The site on Mycoplasma pneumoniae thioredoxin posed a problem of mixed chemistry: leucine, alanine and aromatic side chains lay among acids and lysines. A binder had to cover the nonpolar surface while leaving the nearby charged and polar groups with water or suitable partners.

Target sequence: MVTEIKSLKQLGELFASNNKVIIDFWAEWCGPCKITGPEFAKAASEVSTVAFAKVNVDEQTDIAAAYKITSLPTIVLFEKGQEKHRAIGFMPKAKIVQLVSQ

Starting minibinder, 90 residues: QNFLYYYKQKLIQLVSLLKYIIDKIRKAGDKETADELEKILKENPSVSALAEVIEKIFKLVDKNPKYSKKLKRQARKALDTFKIFLEKNQ

Structure prediction before any mutation:
């Protein structure tokens, strides 16, 4: 299941409840995001030990600013609320699964 | 022990900065918003309260020409400082 993050408060709650969190930063105008989103959701169905979330950068401008999201899609892995890795551009399910398994 | 002192100092700095920003919002004429934010930012605010105040401030000032570039930088500084409280280090 991919949680849609609608606030900075909700993001904080997600980090507090989950050791590993992976976030898909996306926007409606972003063509590659439309292909990456389904792949991200497939990875979420296969990996239950990681919280999968998405953030619309046009709606959550504060979160996008906090993590300096300048290209889309950007997928960021967090451990204990700290950014551990980020990848820019389309990402197939297999690479997403590999990223969260490291 | 020393990390508790570190977080306390960062909290004091953050609350002080947020109070400064709220005062500027009030003086700019957004009194209702300033009152709301002050209510949320009561003594010893939770991480959730800080998140709510910072989000509302940032979304109000970031792309609003009514507010100075200095205030926009202060809002970004508050957001950056707040990230420390999202980490589960202890």

All structures and outcomes here were computed, and none was tested experimentally.

The binder's third helix lay against target S7, L8, K9, T61, D62 and A65, while its fourth helix and tail extended over target A66, Y67, F15, A16, K80 and Q82. Each round made one change to the template, meaning the best design up to that point.

## Round 1: position 58

The change was F to I at position 58, in the third helix, where the ring had rested on target T61, D62 and A65. The variant was predicted to bind far worse. It could not be placed reliably on the target, perhaps because branched isoleucine could not reproduce a broad, flat face.

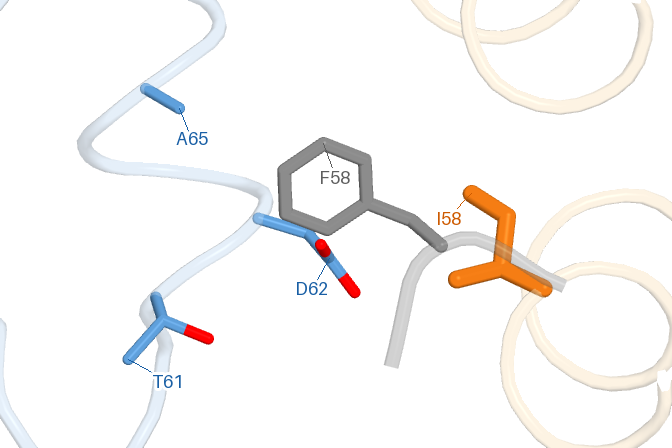
F to I at position 58, with the old side chain in gray, the new one in orange, and target T61, D62 and A65 in blue. Only one of the repeated predictions is pictured each time, with dashes for its possible hydrogen bonds; the text counts only contacts that most of the models share.

## Round 2: position 76

R to H at position 76 replaced a fourth-helix arginine that had only grazed target A65. The modelled interface improved, and this variant became the template. Histidine was just as marginal against A65, and binder K88 lost its hydrogen bond to the backbone of target A16, so the contacts did not explain the gain.

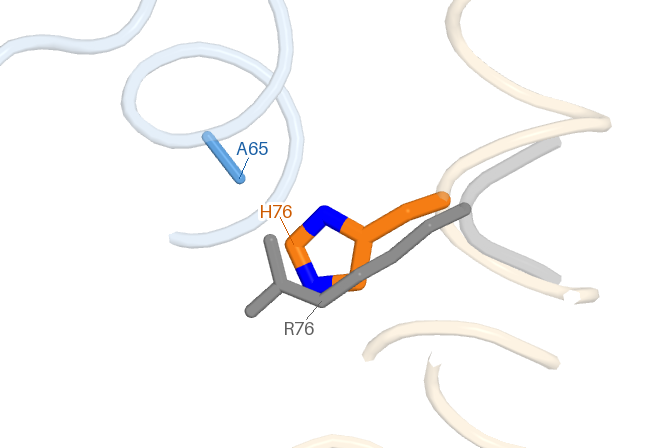
R to H at position 76, with target A65.

## Round 3: position 55

E to R at position 55 reversed the charge of a third-helix residue that had touched target S7 and sat near the acidic target D62. Predicted affinity was much lower, and no dependable binding arrangement emerged. The glutamate apparently supplied something that outweighed any repulsion from D62.

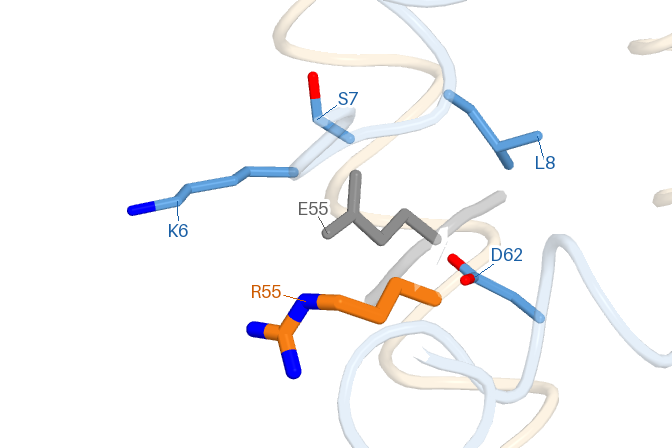
E to R at position 55, with target K6, S7, L8 and D62.

## Round 4: position 55

E to Q at position 55 neutralized the same glutamate, beside target S7 and D62. By the model, this variant was less likely to bind. Glutamine kept the S7 contact, and binder K88 regained its hydrogen bond to the target A16 backbone. Since the side chain's shape hardly changed, the loss suggested that the negative charge itself was useful.

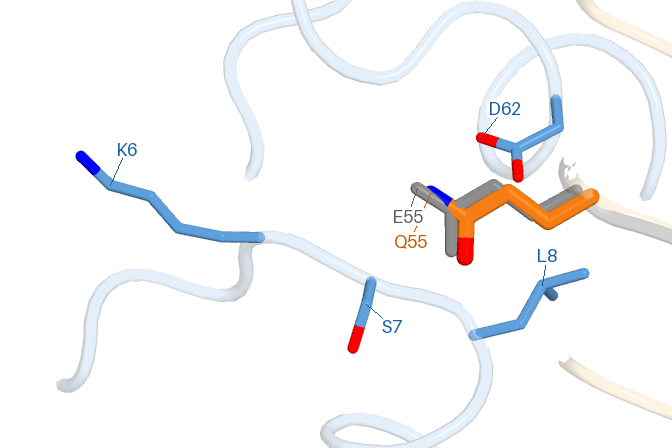
E to Q at position 55, with target K6, S7, L8 and D62.

## Round 5: position 58

F to K at position 58 exchanged the ring on target T61, D62 and A65 for a flexible, positive side chain. The modelled interface deteriorated sharply, leaving the binder's placement uncertain. Any attraction to D62 seemed a poor substitute for the ring's packing.

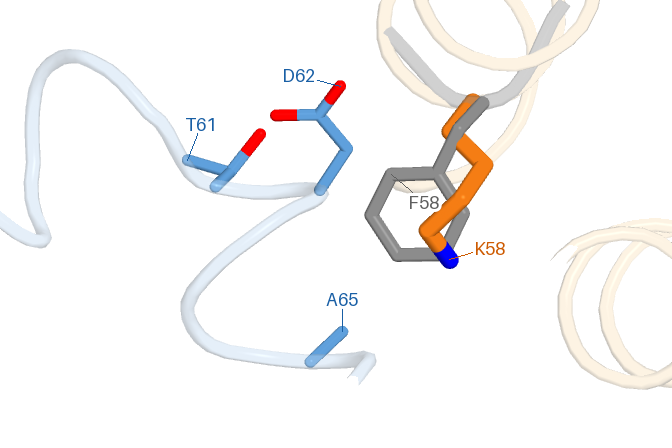
F to K at position 58, overlaid on the template's pose, with target T61, D62 and A65.

## Round 6: position 55

E to L at position 55 put a nonpolar residue where glutamate had met target S7, near D62. This was expected to reduce affinity greatly, and the model settled on no clear complex. Leucine offered neither charge nor side-chain hydrogen bonding in a spot that probably needed a polar partner.

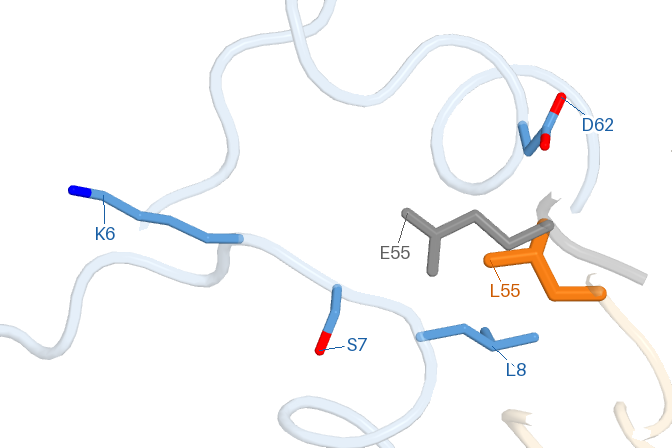
E to L at position 55, with target K6, S7, L8 and D62.

## Round 7: position 87

In the binder's tail, E to N at position 87 shortened and neutralized a residue lying against target G81 and Q82. Predicted affinity was lower. Asparagine only brushed target K80, G81 and Q82, although binder K88 recovered its hydrogen bond to the target A16 backbone. Lost reach or lost charge could have been responsible.

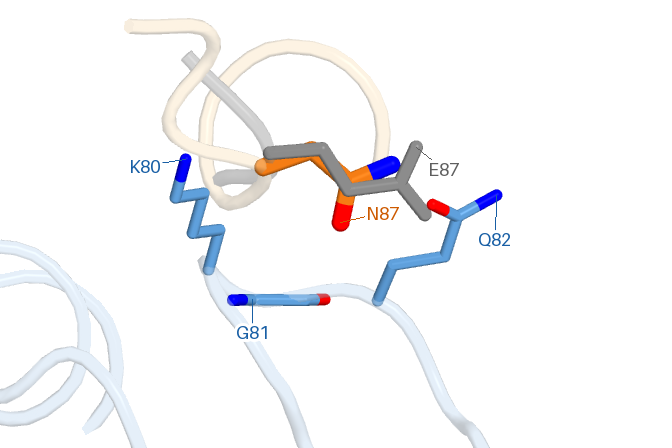
E to N at position 87, with target K80, G81 and Q82.

## Round 8: position 83

The change was K to R at position 83, in the fourth helix. Lysine had contacted target A66 and Y67 and hydrogen-bonded to the A66 backbone, close to the positive target K68. The variant was far less likely to bind, by the model, and had no trustworthy pose. With the charge conserved, the likely difficulty was arginine's bulkier tip and different hydrogen-bonding geometry.

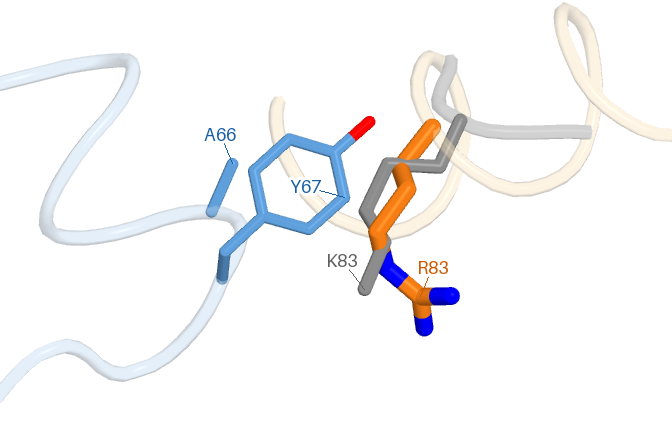
K to R at position 83, with target A66 and Y67.

## Round 9: position 87

E to D at position 87 removed one methylene from the acid touching target G81 and Q82. The design was predicted to bind worse. Aspartate still met Q82 but no longer G81. Both shorter residues had now fallen behind, whether charged or neutral, which pointed to the value of glutamate's length.

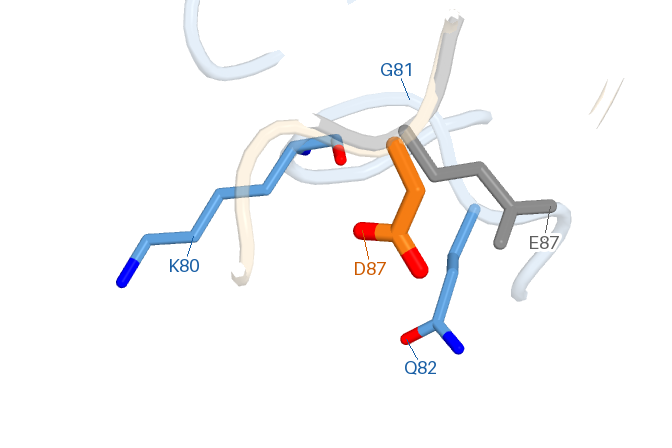
E to D at position 87, with target K80, G81 and Q82.

## Round 10: position 58

F to Y at position 58 added a hydroxyl to the ring covering target T61, D62 and A65. Predicted affinity was higher, and Y58 joined H76 in the template. Tyrosine covered the same three residues. Its hydroxyl may have suited this partly polar surface, though no new hydrogen bond appeared to account for the gain.

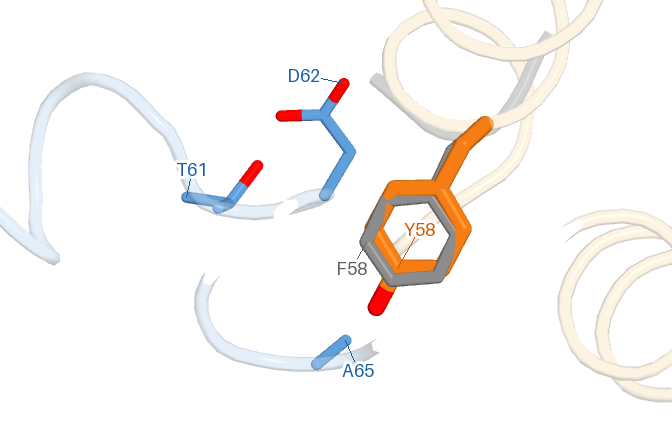
F to Y at position 58, with target T61, D62 and A65.

## Round 11: position 58

Y to N at position 58 substituted a small amide for the tyrosine on target T61, D62 and A65. Predicted affinity fell steeply, and no convincing complex formed. Polarity alone seemed insufficient: like isoleucine and lysine, asparagine lacked an aromatic face.

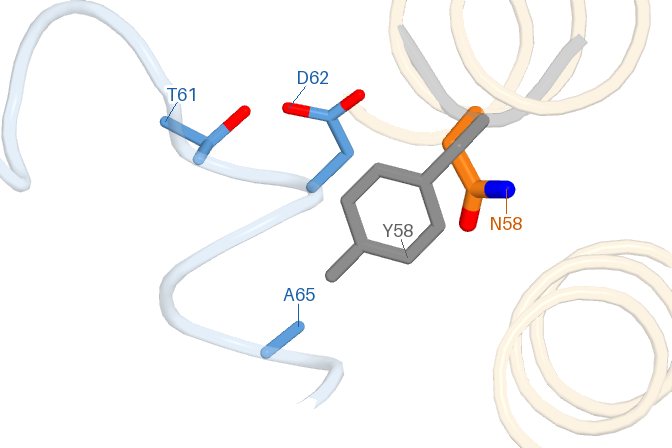
Y to N at position 58, overlaid on the template's pose, with target T61, D62 and A65.

## Round 12: position 76

H to Y at position 76 enlarged a ring that had scarcely reached target A65. The change was expected to enhance affinity and was carried forward alongside Y58. Tyrosine now packed against A65, while binder D80 lost a salt bridge to target K68. Better coverage of the alanine's methyl group plausibly outweighed that loss.

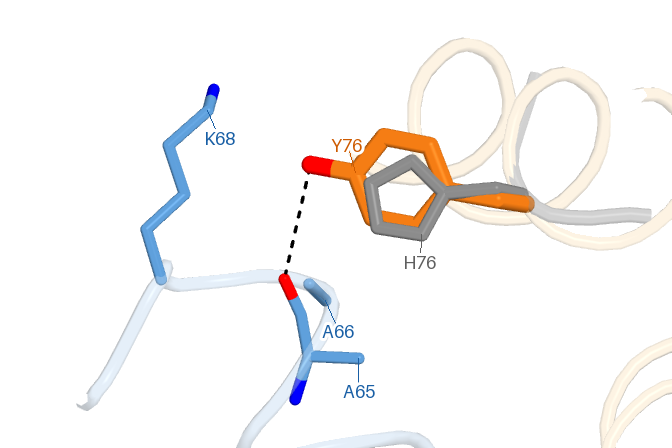
H to Y at position 76, with target A65, A66 and K68.

## Round 13: position 55

E to Q at position 55 was repeated on the updated template, where glutamate touched target S7, L8 and D62 and hydrogen-bonded to the L8 backbone. This time the variant was predicted to bind far worse, with no reliable placement. L8 lay at the start of a target helix, where free backbone NH groups generally favor a negative partner, so a neutral amide was probably a weaker cap.

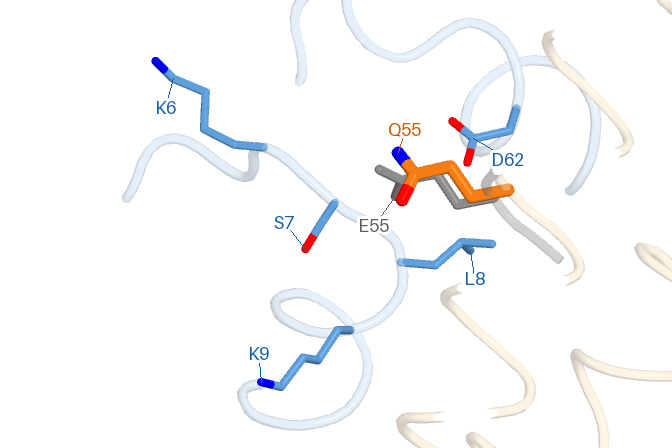
E to Q at position 55, with target K6, S7, L8, K9 and D62.

## Round 14: position 55

E to K at position 55 put an amine in place of the carboxylate bonded to the target L8 backbone, near D62. By the model, binding became much less likely, and the pose was unresolved. Lysine's side chain could not accept that hydrogen bond, and its charge likely opposed the helix's positive end.

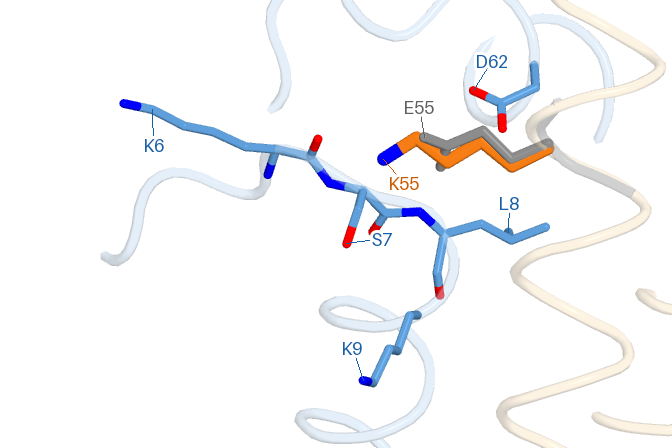
E to K at position 55, overlaid on the template's pose, with target K6, S7, L8, K9 and D62.

## Round 15: position 51

A to L at position 51 added bulk where the third helix met target L8 and K9. The modelled interface deteriorated markedly. Leucine kept both contacts, binder F82 gained contacts with target A66 and Y67, and binder E87 formed a hydrogen bond to target Q82. These additions did not explain the decline, though the larger residue may have disturbed a close fit between helices.

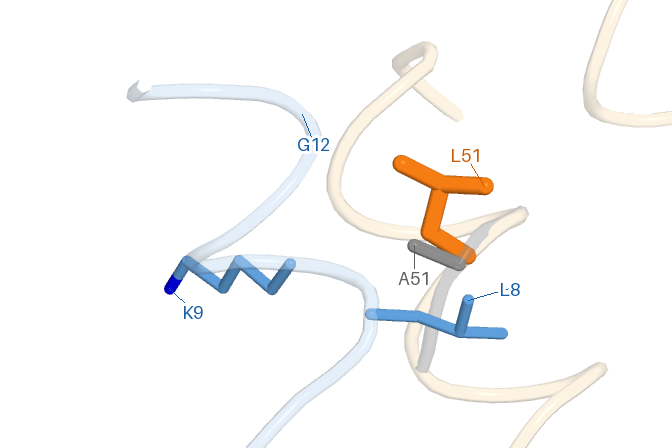
A to L at position 51, with target L8, K9 and G12.

## Round 16: position 90

Q to A at position 90 trimmed the binder's C-terminal residue, which had made no consistent contact with the target. Predicted affinity was essentially unchanged, and the template kept Q90. Alanine found no lasting partner either, which probably explained the indifference.

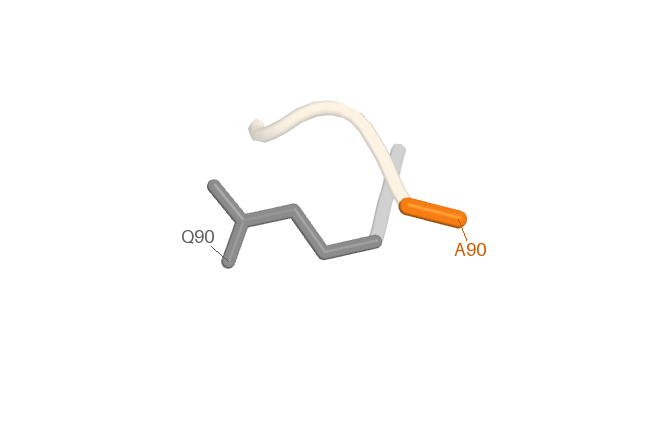
Q to A at position 90, with no target residue near enough to draw.

## The resulting design

The best design came from round 12 and carried F to Y at position 58 and, by way of histidine, R to Y at position 76. It was predicted to bind far better than the start, with a confidently modelled interface.

Final sequence: QNFLYYYKQKLIQLVSLLKYIIDKIRKAGDKETADELEKILKENPSVSALAEVIEKIYKLVDKNPKYSKKLKRQAYKALDTFKIFLEKNQ

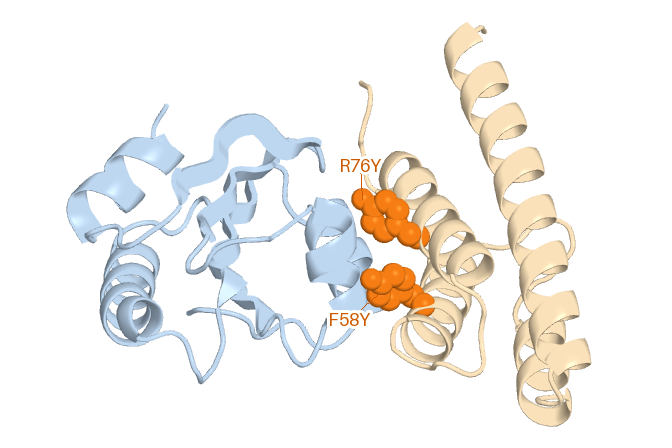
The final complex, with the target in pale blue, the binder in pale orange, and the changed side chains Y58 and Y76 as orange spheres.

The predictions favored aromatic rings around target A65. Binder position 58 preferred tyrosine to phenylalanine over target T61, D62 and A65, and tyrosine at 76 reached A65 better than histidine or arginine did. Binder I54 and F82 on target L8, L79 on target D62 and A66, and L86 on target F15 supplied further packing, although none was varied.

Among the polar contacts, the model favored glutamate at binder position 55 for the target L8 backbone, lysine at 83 for the target A66 backbone, and glutamate's full length at 87 beside target Q82. It also preferred a small alanine to leucine at 51. The predictions argued against removing the ring at 58, treating arginine as equivalent to lysine at 83, shortening 87, and neutralizing or reversing the charge at 55, even with a target acid close by.